The starting design is a 113-residue nanobody (VHH) directed at the bacterial FAD assembly factor SdhE. How it sits on the target is uncertain, as modelling finds no reliable placement. All structures and binding effects here are computed, not measured.

Target sequence: MEKSLLVKQLNFKARRGMKETSRIVRNLLDQIEDMSDEDLLELKKFIDLDDQKMFDYIFKHREIFFKDFSKLKKYFII

Starting nanobody: DVQLVESGGGLVQPGGSLRLSCAASESISKYIFMAWYRQGPGEQRELVAVIFIDGATYYADSVKGRFTISRDNAKNMVYLLMSNLRPEDTAVYYCNRDGLGPWGQGTQVTVSS

This is the structural model for those sequences.
């Protein structure tokens, strides 16, 4: 899949019913040019989560989140 | 590893105000968010407020309109201004850079008449 098309599709999925998850997804998409193909596959899996599960991962169960989405960890901290 | 030191807690009467501070050992400007959590006696740690890298904020419903999170990137500080405090706000308050450990010692807030 072309990177430009993927970015467009992921931007639509960043429009979510929760402001908090929308913000998280936007911050990750702002870094998409730094992502490898493996990182992008994991990002897509993360963005496909429903809002409540994403919120719980990020704000309540962060240790489990970074275990399950280890390739995304570096995009939250440096 | 980053170190986070909370301070500013204390004993306050209902309706009172406190400002909590969180000092970070490194630059906070690179984290997607910084947050305050609290843990009441016998309770799970719960999210209180979030400040995102772009300045947007989130508040738990129980504190919305009464608490304000802010940050000063130049000083590596995060703040929680608490007003109109209630007995239900009694907890140990923790700051954290993305919901990960290690957690600091926290700062105790006690709201009692």
């Amino acid at each position: 899949m072309e990177k430009s098309l993927l970015v467009k599709q992921l931007n639509f999925k960043a429009r979510r019913g929760m402001k908090e998850t929308s913000r998280i997804v936007r911050n990750l998409l702002d870094q998409i040019e730094d992502m490898s193909d493996e990182d992008l596959l994991e990002l897509k899996k993360f963005i496909d989560l429903d809002d409540q599960k994403m919120f719980d991962y990020i704000f309540k169960h962060r240790e489990i989140f970074f275990k399950d989405f280890s390739k995304l960890k570096k995009y939250f901290i440096i | 590893d980053v170190q986070l030191v909370e301070s500013g807690g204390g004993l306050v009467q209902p309706g009172g105000s406190l400002r909590l501070s969180c000092a970070a050992s490194e630059s906070i400007s690179k984290y997607i968010f910084m947050a305050w959590y609290r843990q009441g006696p016998g309770e799970q740690r719960e999210l209180v407020a979030v400040i995102f890298i772009d300045g947007a904020t989130y508040y738990a419903d129980s504190v919305k309109g009464r608490f304000t999170i802010s940050r000063d990137n130049a000083k590596n500080m995060v703040y929680l201004l608490m007003s109109n405090l209630r007995p239900e706000d009694t907890a140990v308050y923790y700051c954290n850079r993305d919901g990960l450990g290690p957690w600091g010692q926290g700062t105790q807030v006690t709201v009692s008449s």

Residues are numbered sequentially along each chain, not by an antibody scheme. Every change is in the binder and is made on the baseline, the best design so far.

## Design 1: F33L/V50I

F33 in CDR1 and V50 in CDR2 have no established contacts. Is the F33L/V50I variant predicted to bind worse than the baseline?

Result: Yes, worse. The pose stays uncertain, and the effects of the two changes cannot be separated.

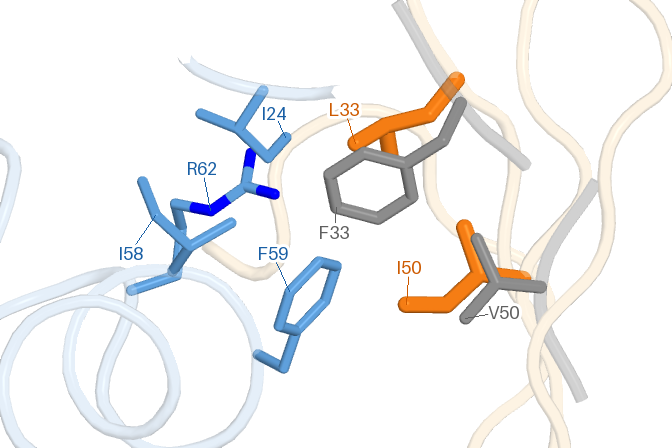
F33L/V50I near target I24, I58, F59 and R62, with old side chains gray, new ones orange and target residues blue. The close-ups each come from a single predicted structure, whose polar contacts are dashed; the text follows the consensus of the predictions, so the two can differ.

## Design 2: A56I

A56 in CDR2 also has no known partner. Does the bulkier A56I damage predicted binding?

Result: It does; binding suffers. With no dependable pose, contacts cannot explain why.

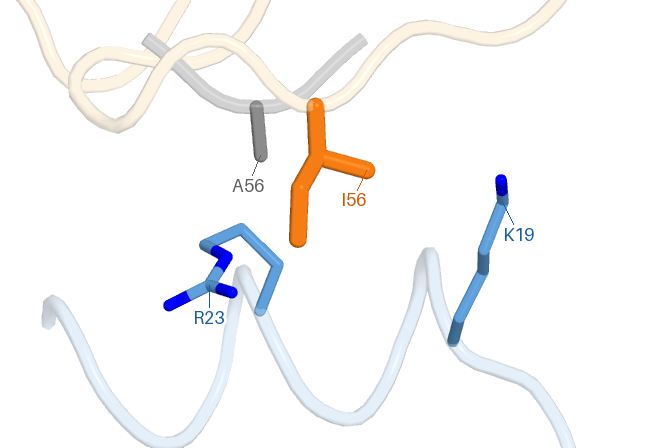
A56I with target K19 and R23.

## Design 3: F33M

F33M swaps a rigid ring, still without defined contacts, for a flexible chain. Does it make the binder less effective in the model?

Result: Yes, less effective. Placement remains unresolved, but hydrophobicity alone may not be enough here.

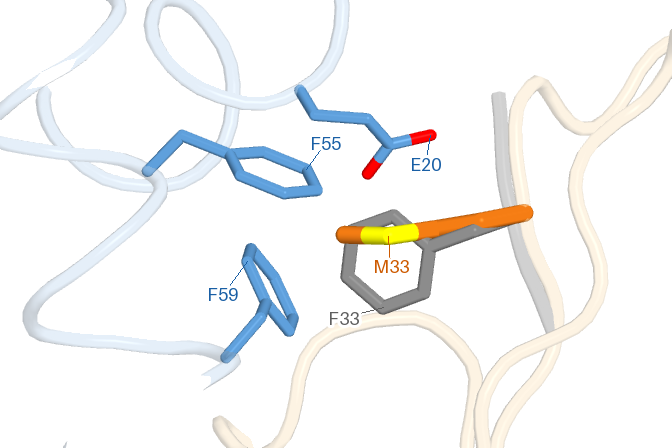
F33M with target E20, F55 and F59, the old binder laid onto the new pose.

## Design 4: A56G

A56G removes the methyl group of the still unplaced A56. Is this variant predicted to bind worse?

Result: No, it's better, and it becomes the baseline. A pose emerges in which G56 grazes target R23. Since isoleucine does the opposite, the loop may need room or glycine's backbone freedom.

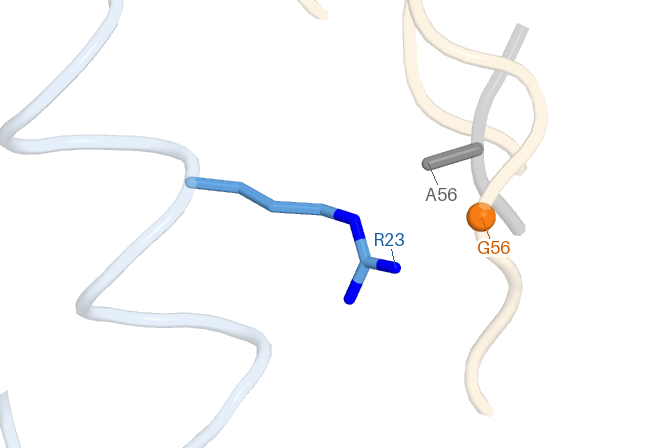
A56G with target R23.

## Design 5: Y58R

Y58 in CDR2 lies against target E20 and F55. Does Y58R harm modelled binding?

Result: It does, and the pose becomes unreliable. Arginine could in principle pair with E20, but the ring's packing probably matters more.

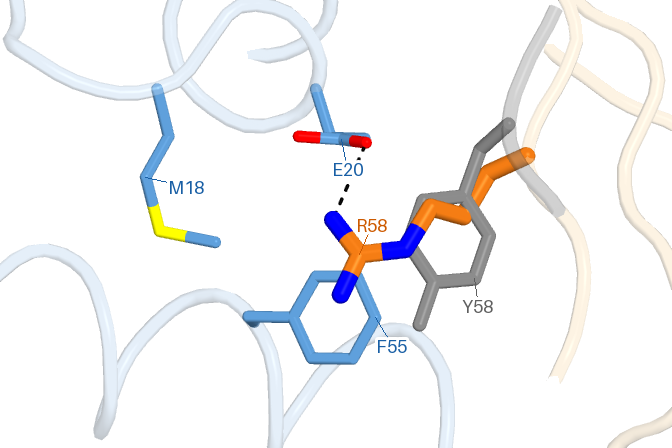
Y58R with target M18, E20 and F55.

## Design 6: F52R

F52 in CDR2 rests on target E20, R23, I24 and F59. Is F52R expected to make the binder less effective?

Result: Yes, far less effective, with no clear placement. The change probably puts a positive charge on a largely nonpolar surface, next to target R23.

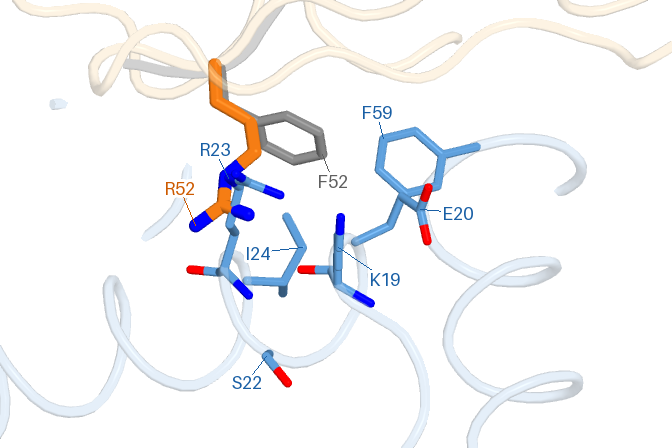
F52R with target K19, E20, S22, R23, I24 and F59, the variant laid onto the earlier pose.

## Design 7: D98Y

D98 in CDR3 contacts target F76. Is the D98Y variant computed to bind worse?

Result: No, they're comparable, so the baseline stays. Y98 packs against target F76 and I77 and hydrogen-bonds to their backbone, yet these extra contacts bring no clear benefit.

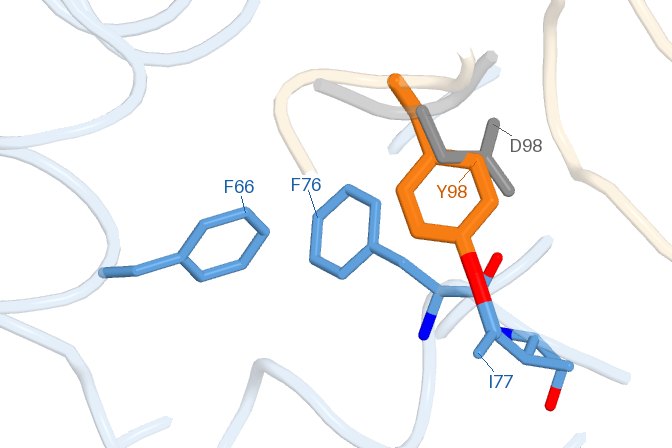
D98Y with target F66, F76 and I77.

## Design 8: G101T

The backbone of G101 in CDR3 hydrogen-bonds to target R62. Does G101T damage predicted binding?

Result: It doesn't; binding is stable, and the baseline is unchanged. T101 makes no lasting target contact, suggesting that the bond is dispensable.

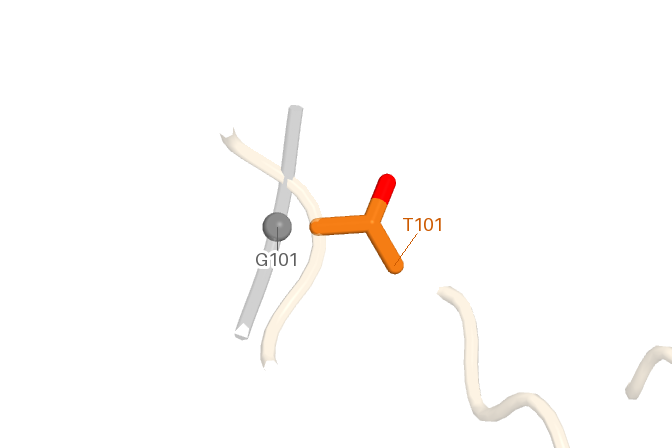
G101T, with no target residue close enough to be drawn.

## Design 9: L100G

L100 in CDR3 leans on target F66 and I77. Does L100G leave the binder less effective in the model?

Result: No, more effective, and the change joins A56G in the baseline. G100 only brushes target R62 and F66. However, binder K30 and Y31 now reach target I77, and K30 forms a backbone-to-backbone hydrogen bond with target I78. Leucine may have been keeping CDR1 away from the target's tail.

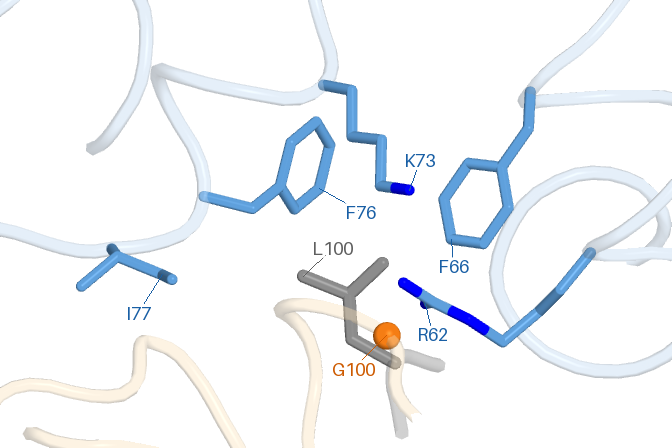
L100G with target R62, F66, K73, F76 and I77.

## Design 10: Y58S

Binder Y58 still covers target E20 and F55. Is the Y58S variant predicted to bind worse?

Result: Yes, worse. S58 touches and hydrogen-bonds to target E20, and the backbone of binder T57 bonds to target K19, but the F55 contact is gone. New polar bonds apparently cannot replace the aromatic packing.

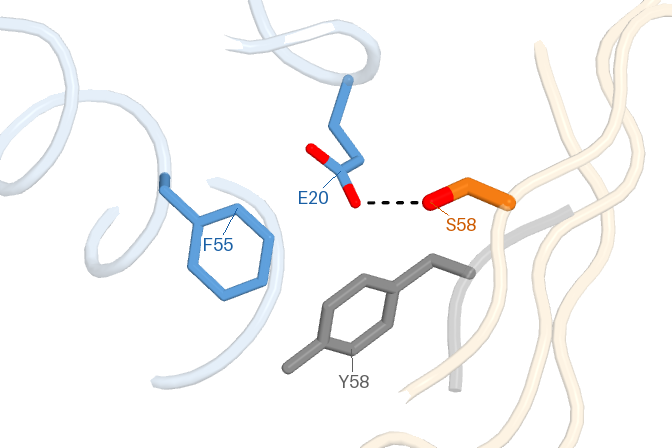
Y58S with target E20 and F55.

## Design 11: F33D

Binder F33 now nestles against target I24, I58 and F59. Does F33D hurt computed binding?

Result: It does; binding suffers greatly. D33 forms a salt bridge with target R62, the backbone of binder R97 bonds to that arginine, and binder D98 meets target F66. But position 33 loses its hydrophobic contacts, and binder L47 leaves target F55. These losses likely outweigh the gains.

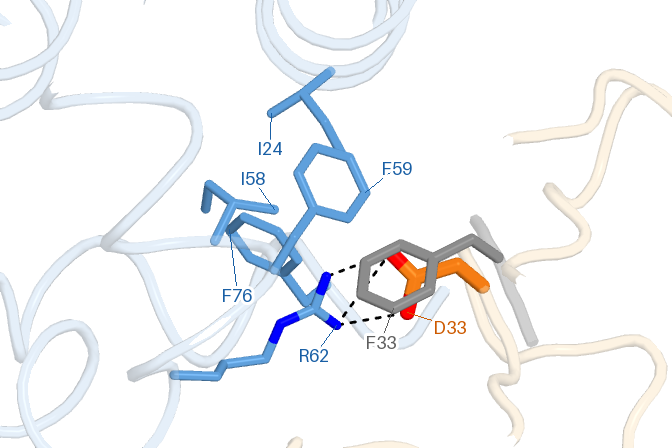
F33D with target I24, I58, F59, R62 and F76.

## Design 12: D98E/G99P

In CDR3, D98 touches target F76 and bonds through its backbone to target R62, which G99 barely reaches. Is D98E/G99P expected to make the binder less effective?

Result: No, more effective, and both changes are carried forward. P99 takes over the packing against target F76, while E98 only skims target R62, F76 and I77. Binder N96 gains a hydrogen bond to target R62 and K30 packs against target I78, though F33 loses target I24. Proline may stiffen the loop usefully, but neither change is tested alone.

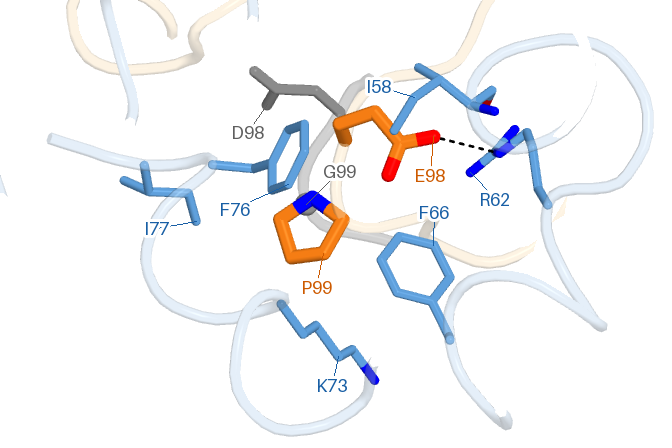
D98E/G99P with target I58, R62, F66, K73, F76 and I77.

## Design 13: F52T/D54T

In CDR2, F52 contacts target E20, R23, I24 and F59, and D54 forms a salt bridge with R23. Is the F52T/D54T variant predicted to bind worse?

Result: Yes, far worse, and the pose is no longer trustworthy. Losing the ring, the charge or both could be responsible.

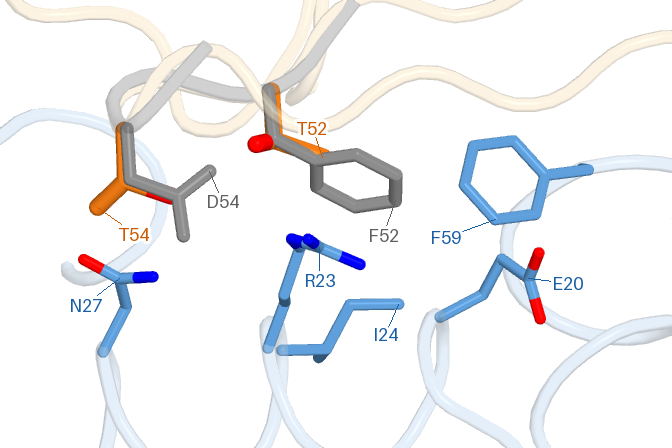
F52T/D54T with target E20, R23, I24, N27 and F59, the variant laid onto the earlier pose.

## Design 14: G56R/P99N

Binder G56 lightly touches target R23, and P99 sits against target F76. Does G56R/P99N damage modelled binding?

Result: It does, severely, leaving no credible placement. Arginine might crowd the loop or repel target R23, while asparagine lacks proline's rigid ring. Their shares of the loss are unknown.

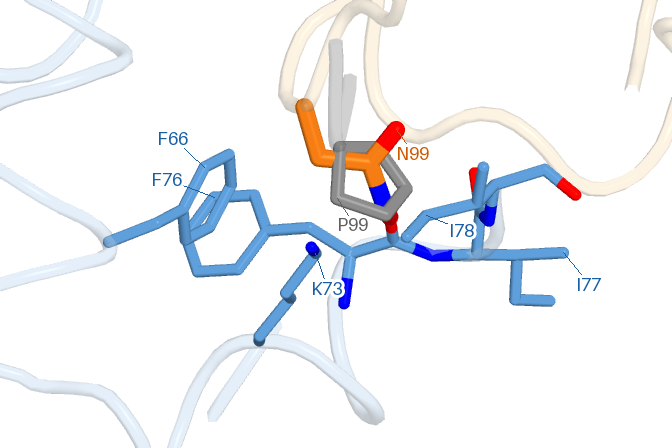
P99N with target F66, K73, F76, I77 and I78.

## Design 15: K30R

K30 in CDR1 packs against target I78, and their backbones hydrogen-bond. Does K30R make the binder less effective in the model?

Result: No, about equally effective, so K30 stays. R30 keeps both interactions and adds a hydrogen bond to the backbone of I78. Either long, basic side chain seems adequate.

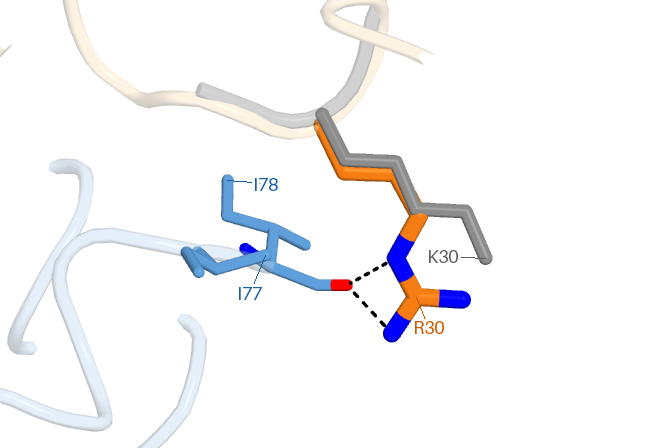
K30R with target I77 and I78.

## Design 16: P99R

Binder P99 rests against target F76. Is the P99R variant predicted to bind worse?

Result: Yes, far worse. R99 packs against target I77 instead. Binder F33 trades target F76 for I24 and R62, and binder Y37 bonds to R62. Two backbone hydrogen bonds disappear, from binder K30 to target I78 and from binder I32 to target F76. Proline probably helps keep the target's tail aligned with CDR1.

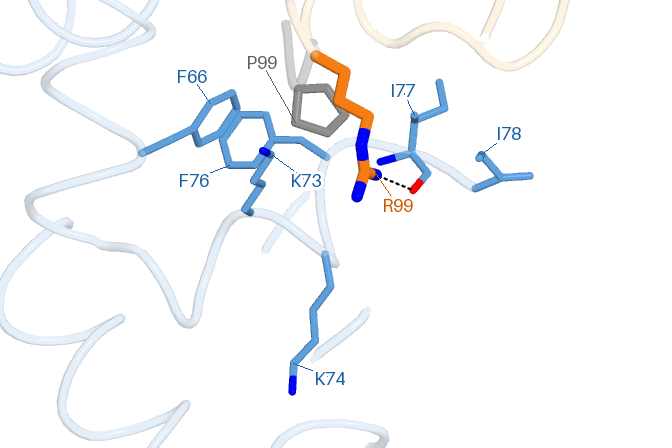
P99R with target F66, K73, K74, F76, I77 and I78.

## The best design

A56G/D98E/G99P/L100G is predicted to bind far better than the start, with moderate confidence in its interface.

Final nanobody: DVQLVESGGGLVQPGGSLRLSCAASESISKYIFMAWYRQGPGEQRELVAVIFIDGGTYYADSVKGRFTISRDNAKNMVYLLMSNLRPEDTAVYYCNREPGGPWGQGTQVTVSS

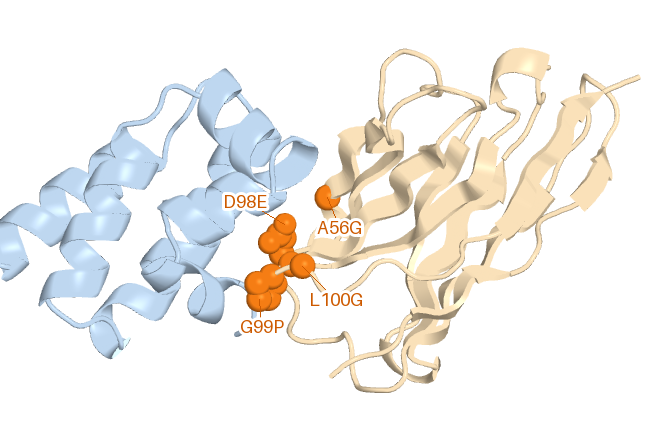
The final complex, with the target pale blue, the binder pale orange and side chains that differ from the start as orange spheres.

## What this target wants

The predictions favor aromatic side chains against the target's helices: binder F33 on target I58, F59 and F76, F52 on target E20, R23, I24 and F59, and Y58 on target E20 and F55. Every design that replaces one of these rings fares worse.

Around them, binder L47 and V50 add nonpolar contact with target F59, and Y37 hydrogen-bonds to its backbone. Binder D54 pairs with target R23, and N96 bonds to target R62. None of these five is changed alone, so their individual worth is uncertain.

At the target's tail, the modelled interface relies on CDR1, with backbone bonds from K30 and I32 and packing from Y31, while P99 in CDR3 meets target F76. The predictions favor that proline, along with glycine at binder positions 56 and 100. Position 30 accepts lysine or arginine, and positions 98 and 101 appear tolerant in the designs tried.

The computed outcomes argue against bulk at binder position 56, arginine at 99, and trading aromatic packing for a salt bridge or hydrogen bond.